Shaping a helical minibinder against a Streptomycetaceae aromatase/cyclase

The chemical problem at this site was to cover a patch of leucine, isoleucine and valine side chains while accommodating the glutamines and charged residues around it. Burying nonpolar surface is generally favorable, but a polar group that loses its water needs a new partner. The target was an aromatase/cyclase from Streptomycetaceae, and the binder was a 76-residue miniprotein with three helices.

Target sequence: MQHKEHAITINAPVEKVWDVLVDVEGYARIFPQTHEVQITESSPTHQIVRIVAEVAGQKQSWVSRRDIDQDRRVIAYEQLEKAQLMSHMGGEWRVRELADGSTELVITHDFAPQEGLVGGLIGAKPGDEDLGEVLSRAVDQISHKDLAAVKAEAERLFAAAGSSKS

Starting binder sequence: ESMKEILKEIFKLAKKLADVDEDDPDLAQVAFLLLSDSVKAYEEGGNSSEESRKKLIKNRNKLRKVLEEAEEKKKQ

Modelled complex:
Amino acid sequence: MQHKEHAITINAPVEKVWDVLVDVEGYARIFPQTHEVQITESSPTHQIVRIVAEVAGQKQSWVSRRDIDQDRRVIAYEQLEKAQLMSHMGGEWRVRELADGSTELVITHDFAPQEGLVGGLIGAKPGDEDLGEVLSRAVDQISHKDLAAVKAEAERLFAAAGSSKS
Amino acid sequence: ESMKEILKEIFKLAKKLADVDEDDPDLAQVAFLLLSDSVKAYEEGGNSSEESRKKLIKNRNKLRKVLEEAEEKKKQ
């Protein structure tokens, strides 16, 4: 089981960033790699969604449960139907107001690839370690892209709200 | 060349692609997704599926191409 944490500073109020995170219907628009979102349950406190991701013509999908803590501004997520080659994927989104009125956005990932699967297929124990290394790099890349996407959308919405007042 | 041998090469290529350029935002994800698709095809096809064999060859070719492009970009 690996744990990763990535953060970004967003030049928008915490409530704008939070609104972007909770609006899972918008994910296909704002995340470049999200091809489709299919919502099966949605309430103020939890969501169950199928995400179809596409990168360079390659598709993958999973089903996530998201538990929403509106007071702490935390979304805990866990894959219920795991992406291919995954034994576990979960984590949290967290937002926090900074002293200057900007927002710190954090995403965490707790993940593991399926153990023994690759070694059984190709007869090599190092294959499982190589899969874990590739997955670890992929998690870094998606984390940076997802953080940047939320930043761009929250700052866009914040700028638009100021313009409508002007 | 067996499907198992093709799959082993796919793993090697995917690992290289994931490591070749940390600043490229897509390479490790492409590597993982092509690995995932290849393992699925291998599991579904067994030794005799021509469809699965073609998928593995296609994925290996795509990994080779993307890796070559990434290595050339890194040299620039």

All structures here were computed, and each outcome reflects a prediction about the interface, not an affinity measurement. Every step made substitutions in the working design, meaning the best binder up to that point, and was compared with it.

1. Lysine 4 to isoleucine and lysine 15 to asparagine, both in helix 1, underperformed in silico. Ile4 lay against the target's Ile122, as the lysine had. Asn15 still touched the target's Asp130 but, being neutral, could not keep the salt bridges to Asp130 and Glu133. Removing a positive charge beside this acidic patch was a plausible cause, although the substitutions were not tested separately.

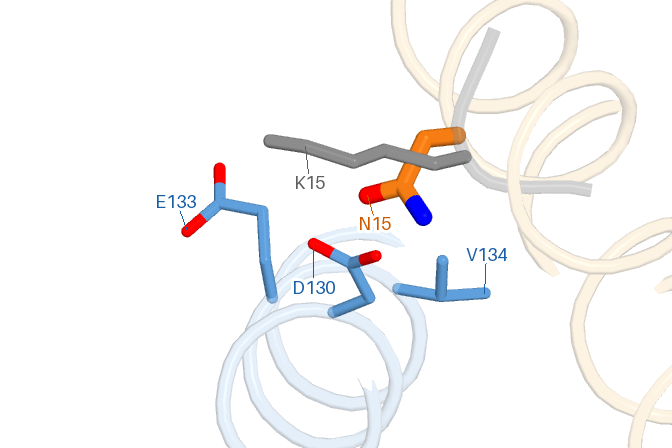
Lysine 15 to asparagine near the target's Asp130, Glu133 and Val134, with the old side chain in gray, the new one in orange and target residues in blue. In every panel, a dashed line is a polar contact in that particular model; a bond that most other predictions lack is treated as absent in the text.

2. Aspartate 24 to isoleucine, in the loop before helix 2, with leucine 34 to lysine and tyrosine 42 to tryptophan in that helix, was predicted to destabilize the complex severely. Originally, the backbone of Asp24 hydrogen-bonded to the target's Gln141, while Leu34 and Tyr42 rested on the target's Gln58 and Leu121, respectively. The variant could not be placed reliably on the target, leaving the cause unresolved.

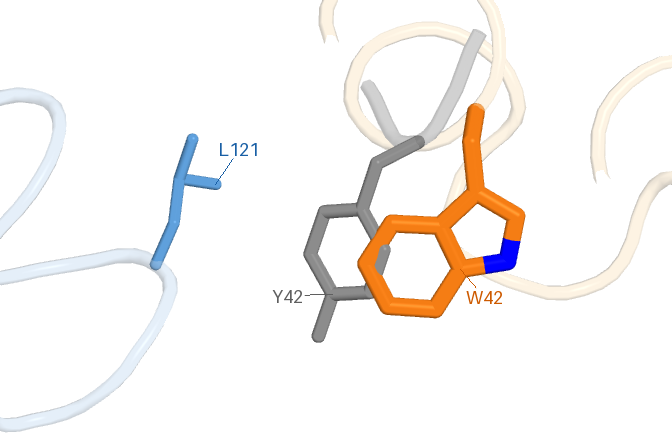
Tyrosine 42 to tryptophan beside the target's Leu121, with the variant overlaid on the earlier design's pose.

3. Leucine 35 to tyrosine, in helix 2, gave what was expected to be a weaker binder. The leucine had only grazed the target's Leu131 and Val134, whereas the tyrosine packed against Leu131. However, the binder's Lys15 and Ala28 lost their packing on the target's Asp130 and Ala138, respectively. The larger ring may have made its own contact by displacing others.

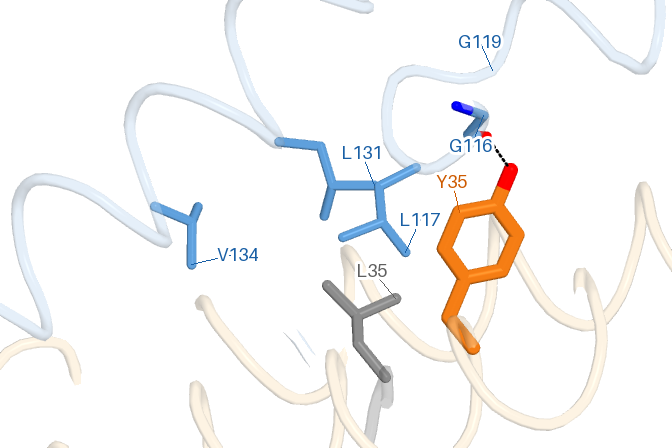
Leucine 35 to tyrosine among the target's Leu117, Leu131 and Val134.

4. Aspartate 26 to leucine in the loop and lysine 40 to aspartate in helix 2 underperformed in silico. Asp26 had touched the target's Val55 and formed a salt bridge with its Lys145, but the leucine barely reached either. Asp40 gained a hydrogen bond to the target's Gln84, which the lysine had only brushed. That gain may have been too small to repay the lost charge pair.

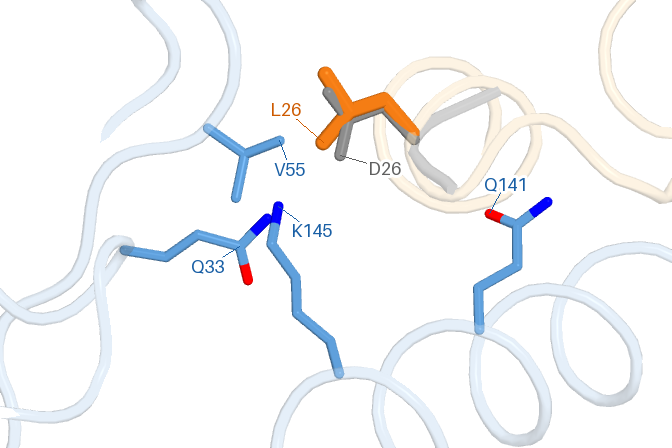
Aspartate 26 to leucine near the target's Gln33, Val55, Gln141 and Lys145.

5. Alanine 28 to isoleucine, near the start of helix 2, was predicted to destabilize the complex. Both residues sat against the target's Arg137, Ala138 and Gln141, but the isoleucine lost the backbone hydrogen bond to Gln141. Other contacts rearranged, with the binder's Ala18 leaving the target's Val134. A branched side chain was probably too bulky where the helices approached so closely.

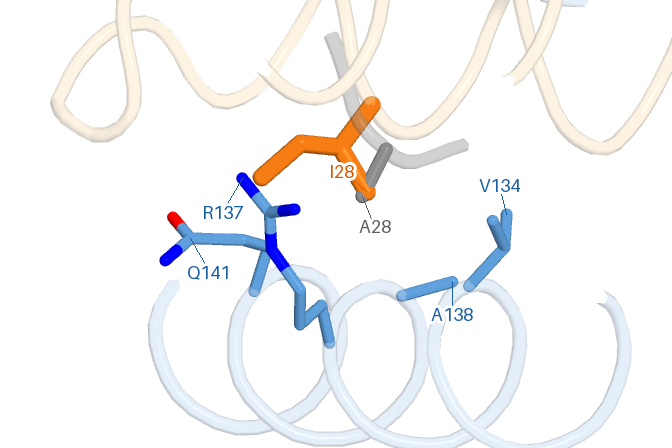
Alanine 28 to isoleucine facing the target's Val134, Arg137, Ala138 and Gln141.

6. With serine 36 to isoleucine and valine 39 to tyrosine, both in helix 2, the design was expected to be a far weaker binder. Ser36 had nestled against the target's Gln84 and Leu85, and Val39 against that same leucine. No dependable model of the complex emerged. Enlarging residues on successive turns of the helix could have crowded this target loop.

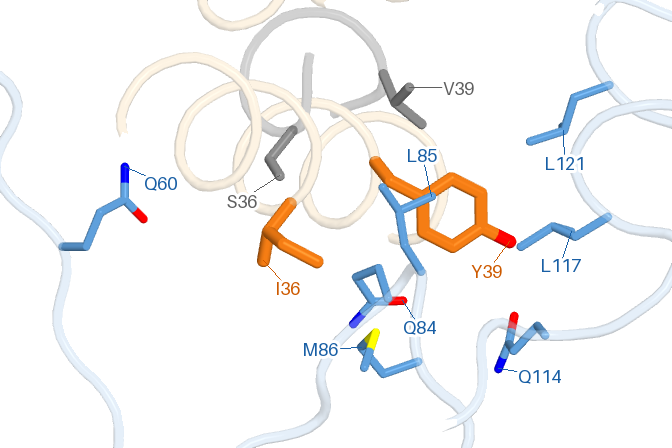
Serine 36 to isoleucine and valine 39 to tyrosine, with the target's Gln60, Gln84, Leu85, Leu117 and Leu121.

7. Aspartate 19 to alanine, in helix 1, outperformed the working design in silico and was carried forward. It gave up a salt bridge to the target's Arg137, which the alanine scarcely touched, while the backbone of the binder's Pro25 gained a hydrogen bond to the target's Lys145. The contacts did not fully explain the improvement. Alanine favors helices more than aspartate does, and the binder's Glu22 was also available to pair with Arg137.

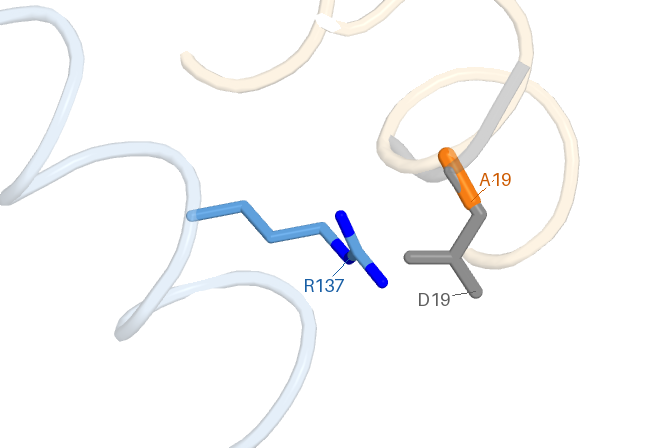
Aspartate 19 to alanine beside the target's Arg137.

8. Leucine 7 to serine in helix 1, glutamate 22 to serine in the loop and tyrosine 42 to phenylalanine in helix 2 left predicted stability about level, and were not kept. Ser7 touched the target's Leu121, as the leucine had, and also Ile122. Phe42 stayed on the target's Leu121 and added Gly120, while Ser22 lost the salt bridge to the target's Arg137. Either these differences mattered little or they offset one another.

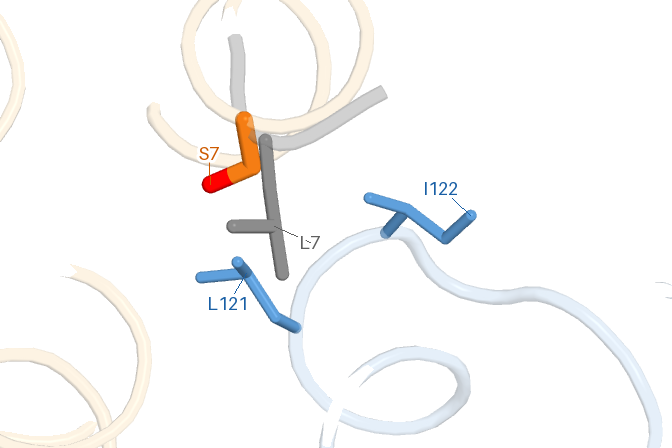
Leucine 7 to serine next to the target's Leu121 and Ile122.

9. Aspartate 21 to serine in the loop and glutamine 29 to histidine in helix 2 were predicted to stabilize the complex, and both entered the working design. Asp21 had made no lasting contact, and Ser21 only skimmed the target's Arg137 and Gln141. His29 retained the glutamine's packing on the target's Val55 and Ile142 and its backbone hydrogen bond to Gln141. It lay against the target's Gln33 instead of hydrogen-bonding to it, and gained a hydrogen bond to Lys145. A ring that can both pack and hydrogen-bond plausibly suited this mixed surface, though the gain belonged to the pair. It came despite the binder's Lys15 and Glu22 losing salt bridges to the target's Asp130 and Arg137, respectively.

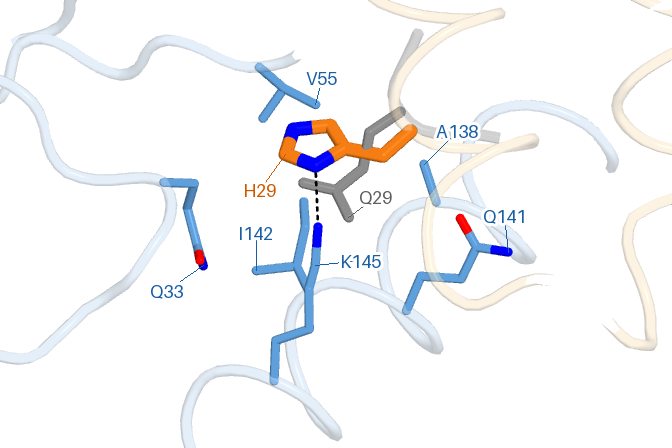
Glutamine 29 to histidine among the target's Gln33, Val55, Gln141, Ile142 and Lys145.

10. Valine 39 to leucine, in helix 2, underperformed by a wide margin in silico. The leucine still met the target's Leu85, but farther along the helix the binder's His29 lost its packing on the target's Gln33 and its hydrogen bond to Lys145. The binder's Lys15 regained its salt bridge to the target's Asp130, to no avail. The longer side chain may have shifted the whole helix, consistent with the crowding suspected in step 6.

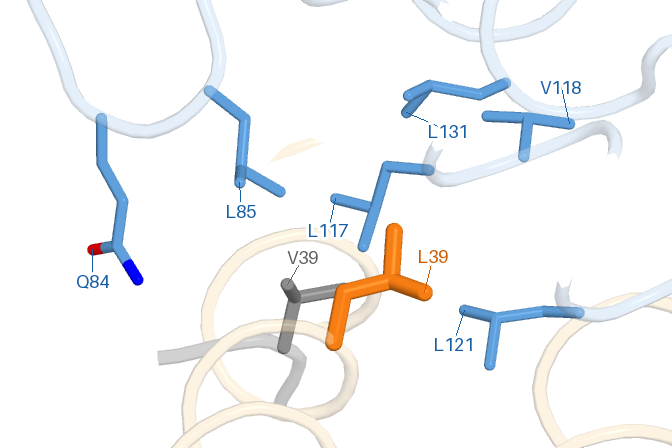
Valine 39 to leucine near the target's Leu85, Leu117, Val118, Leu121 and Leu131.

11. Lysine 4 to valine in helix 1 and alanine 28 to tyrosine in helix 2 were predicted to be strongly destabilizing. Lys4 had touched the target's Ile122, and Ala28 had fitted against its Arg137, Ala138 and Gln141. The variant's binding position was too uncertain to interpret. Given step 5, bulk at binder position 28 was the likelier cause.

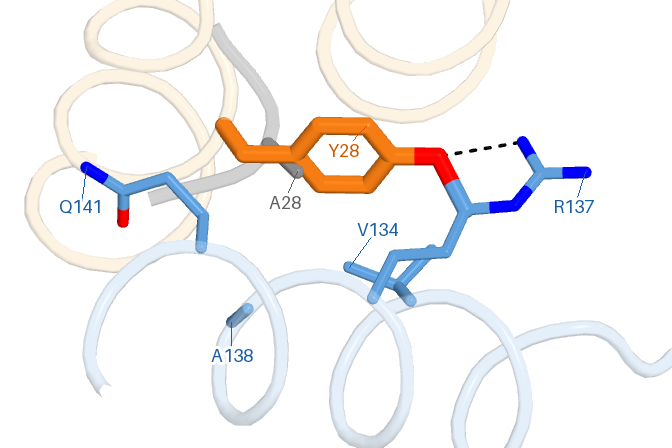
Alanine 28 to tyrosine with the target's Val134, Arg137, Ala138 and Gln141.

12. Phenylalanine 32 to methionine and leucine 33 to methionine, in the middle of helix 2, produced what was expected to be a stronger binder, which became the working design. On the target, Phe32 had covered Leu85, Met86, Val134 and Leu135, whereas Met32 lay on Leu135 and Ala138. The binder's Met33 kept the leucine's contacts with the target's Val55 and Gln60 and exchanged Gln58 for Lys59. The binder's Val30 and Asp37 also reached the target's Ala56 and Gln58, respectively. Flexible, unbranched side chains may have let the helix settle against the target's strands.

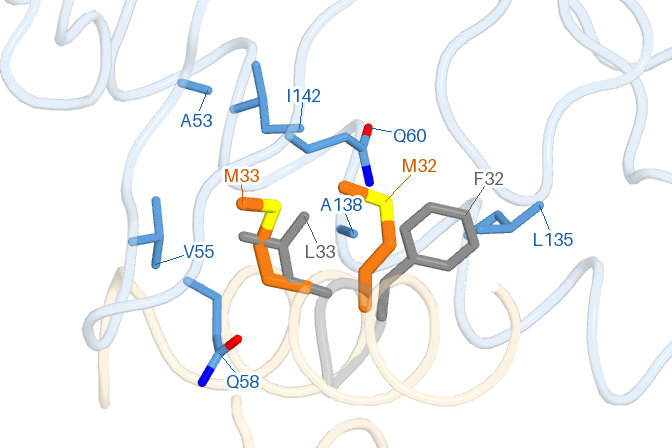
Phenylalanine 32 and leucine 33, each to methionine, with the target's Val55, Gln58, Gln60, Leu135 and Ala138.

13. Aspartate 26 to leucine in the loop, this time with tyrosine 42 to tryptophan in helix 2, underperformed in silico. Trp42 rested on the target's Leu121 just as the tyrosine had. Leu26 touched the target's Lys145 but could not replace the salt bridge. That loss was shared with step 4, which pointed toward the aspartate without isolating its effect.

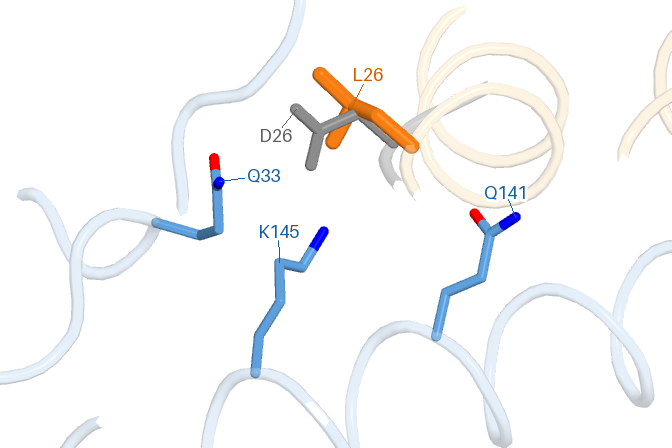
Aspartate 26 to leucine beside the target's Gln33, Gln141 and Lys145.

14. Lysine 15 to histidine in helix 1, with lysine 40 to leucine and glutamate 43 to histidine in helix 2, was expected to give a much weaker binder. His15 stayed on the target's Asp130 and Val134 and hydrogen-bonded to Glu133, but lost the salt bridge to Asp130. Leu40 pressed more closely on the target's Gln84, while His43 gave up the glutamate's hydrogen bond to it. Weakened polar pairing on both helices may have added up.

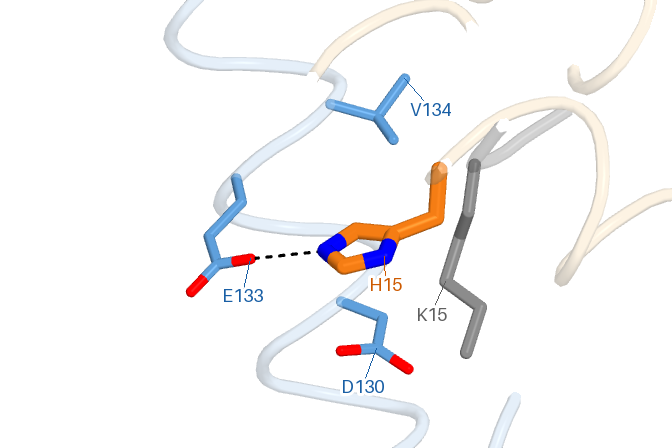
Lysine 15 to histidine near the target's Asp130, Glu133 and Val134.

15. Phenylalanine 11 to aspartate in helix 1, aspartate 24 to leucine in the loop and glutamate 43 to serine in helix 2 were predicted to destabilize the complex greatly. Phe11 had lain on the target's Ile122 and Asp130, the Asp24 backbone had bonded to the target's Gln141, and Glu43 to its Gln84. No trustworthy pose was obtained. An acid at binder position 11 would sacrifice nonpolar packing and might repel Asp130, though the other substitutions could have contributed.

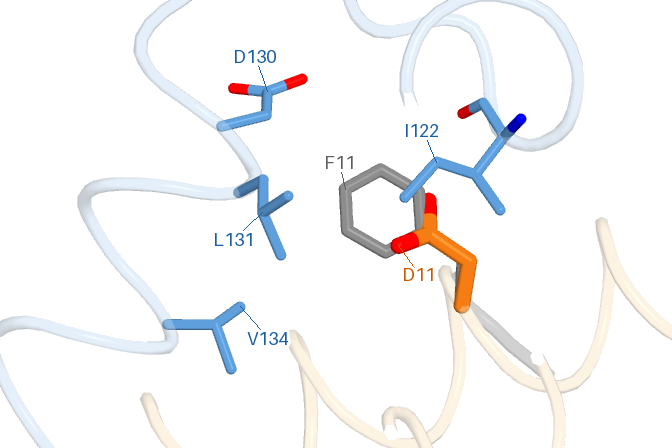
Phenylalanine 11 to aspartate, superimposed on the earlier design's pose, with the target's Ile122, Asp130, Leu131 and Val134.

16. Phenylalanine 11 to leucine and alanine 14 to leucine, both in helix 1, underperformed heavily in silico. The ring that had covered the target's Ile122 and Asp130 was gone, and a larger residue replaced an alanine just within reach of the target's Val134. The modelled placement was unreliable, so lost packing and added crowding could not be told apart.

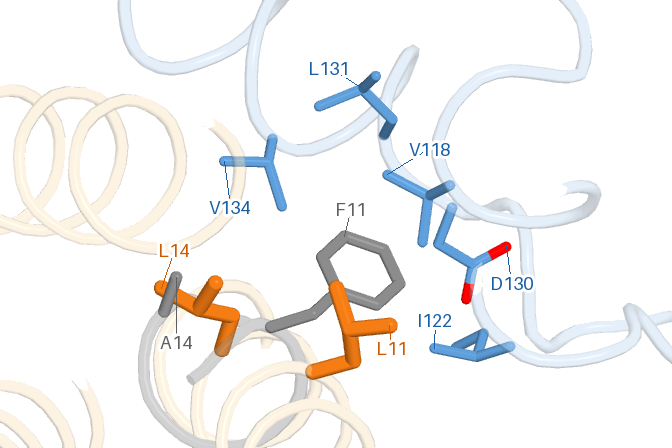
Phenylalanine 11 and alanine 14, each to leucine, near the target's Val118, Ile122, Asp130, Leu131 and Val134.

17. Lysine 8 to arginine in helix 1, with serine 36 to alanine and aspartate 37 to serine in helix 2, was predicted to stabilize the complex and was kept. Lys8 had barely met the target's Leu121, whereas Arg8 packed on its Ile122. Ala36 gave up a hydrogen bond to the target's Gln60 but stayed against Gln84 and Leu85, where a small nonpolar residue plausibly fitted well. Ser37 added a hydrogen bond to the target's Gln58, which the aspartate had merely touched, and the binder's Lys55 in helix 3 bonded to Gln58 too. The individual contributions remained unknown.

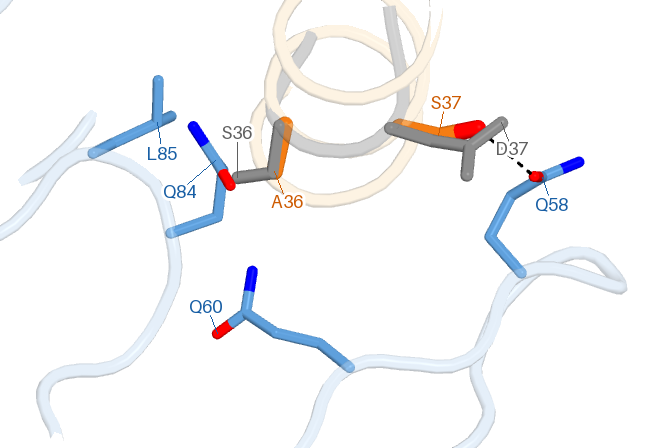
Serine 36 to alanine and aspartate 37 to serine, with the target's Gln58, Gln60, Gln84 and Leu85.

The design from step 17 was the best overall. It carried Arg8, Ala19, Ser21, His29, Met32, Met33, Ala36 and Ser37, had a confidently modelled interface, and was expected to be a far stronger binder than the starting design.

Final binder sequence: ESMKEILREIFKLAKKLAAVSEDDPDLAHVAMMLLASSVKAYEEGGNSSEESRKKLIKNRNKLRKVLEEAEEKKKQ

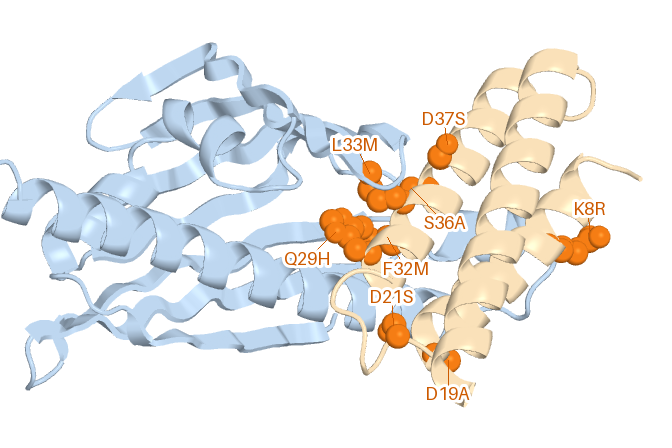
The whole final complex, with the target in pale blue, the binder in pale orange and side chains that differ from the start as orange spheres.

The predictions favored a binder whose helix 2 carried most of the interface and sat close to the target. That meant compact residues at binder positions 28, 36 and 39: alanine against the target's Ala138 and Gln141, alanine against Gln84 and Leu85, and valine against Leu85 and Leu117. Between them, the best design used flexible Met32 and Met33 to cover the target's Leu135 and Val55. On helix 1, the predictions favored keeping aromatic Phe11 over the target's Ile122 and Leu131.

Around this core, they favored the binder's Asp26 and His29 facing the target's Lys145, a positive Lys15 near its Asp130, and hydrogen-bonding partners for its Gln58 and Gln84, supplied by Ser37 and Glu43. The binder's backbone at Asp24 and the start of helix 2 engaged the target's Gln141. Most of these preferences came from combined substitutions and were therefore tentative, and salt bridges to the target's Arg137 appeared dispensable. The clearest thing to avoid was extra bulk at binder positions 28, 35 and 39, where a larger side chain alone was enough to weaken predicted binding.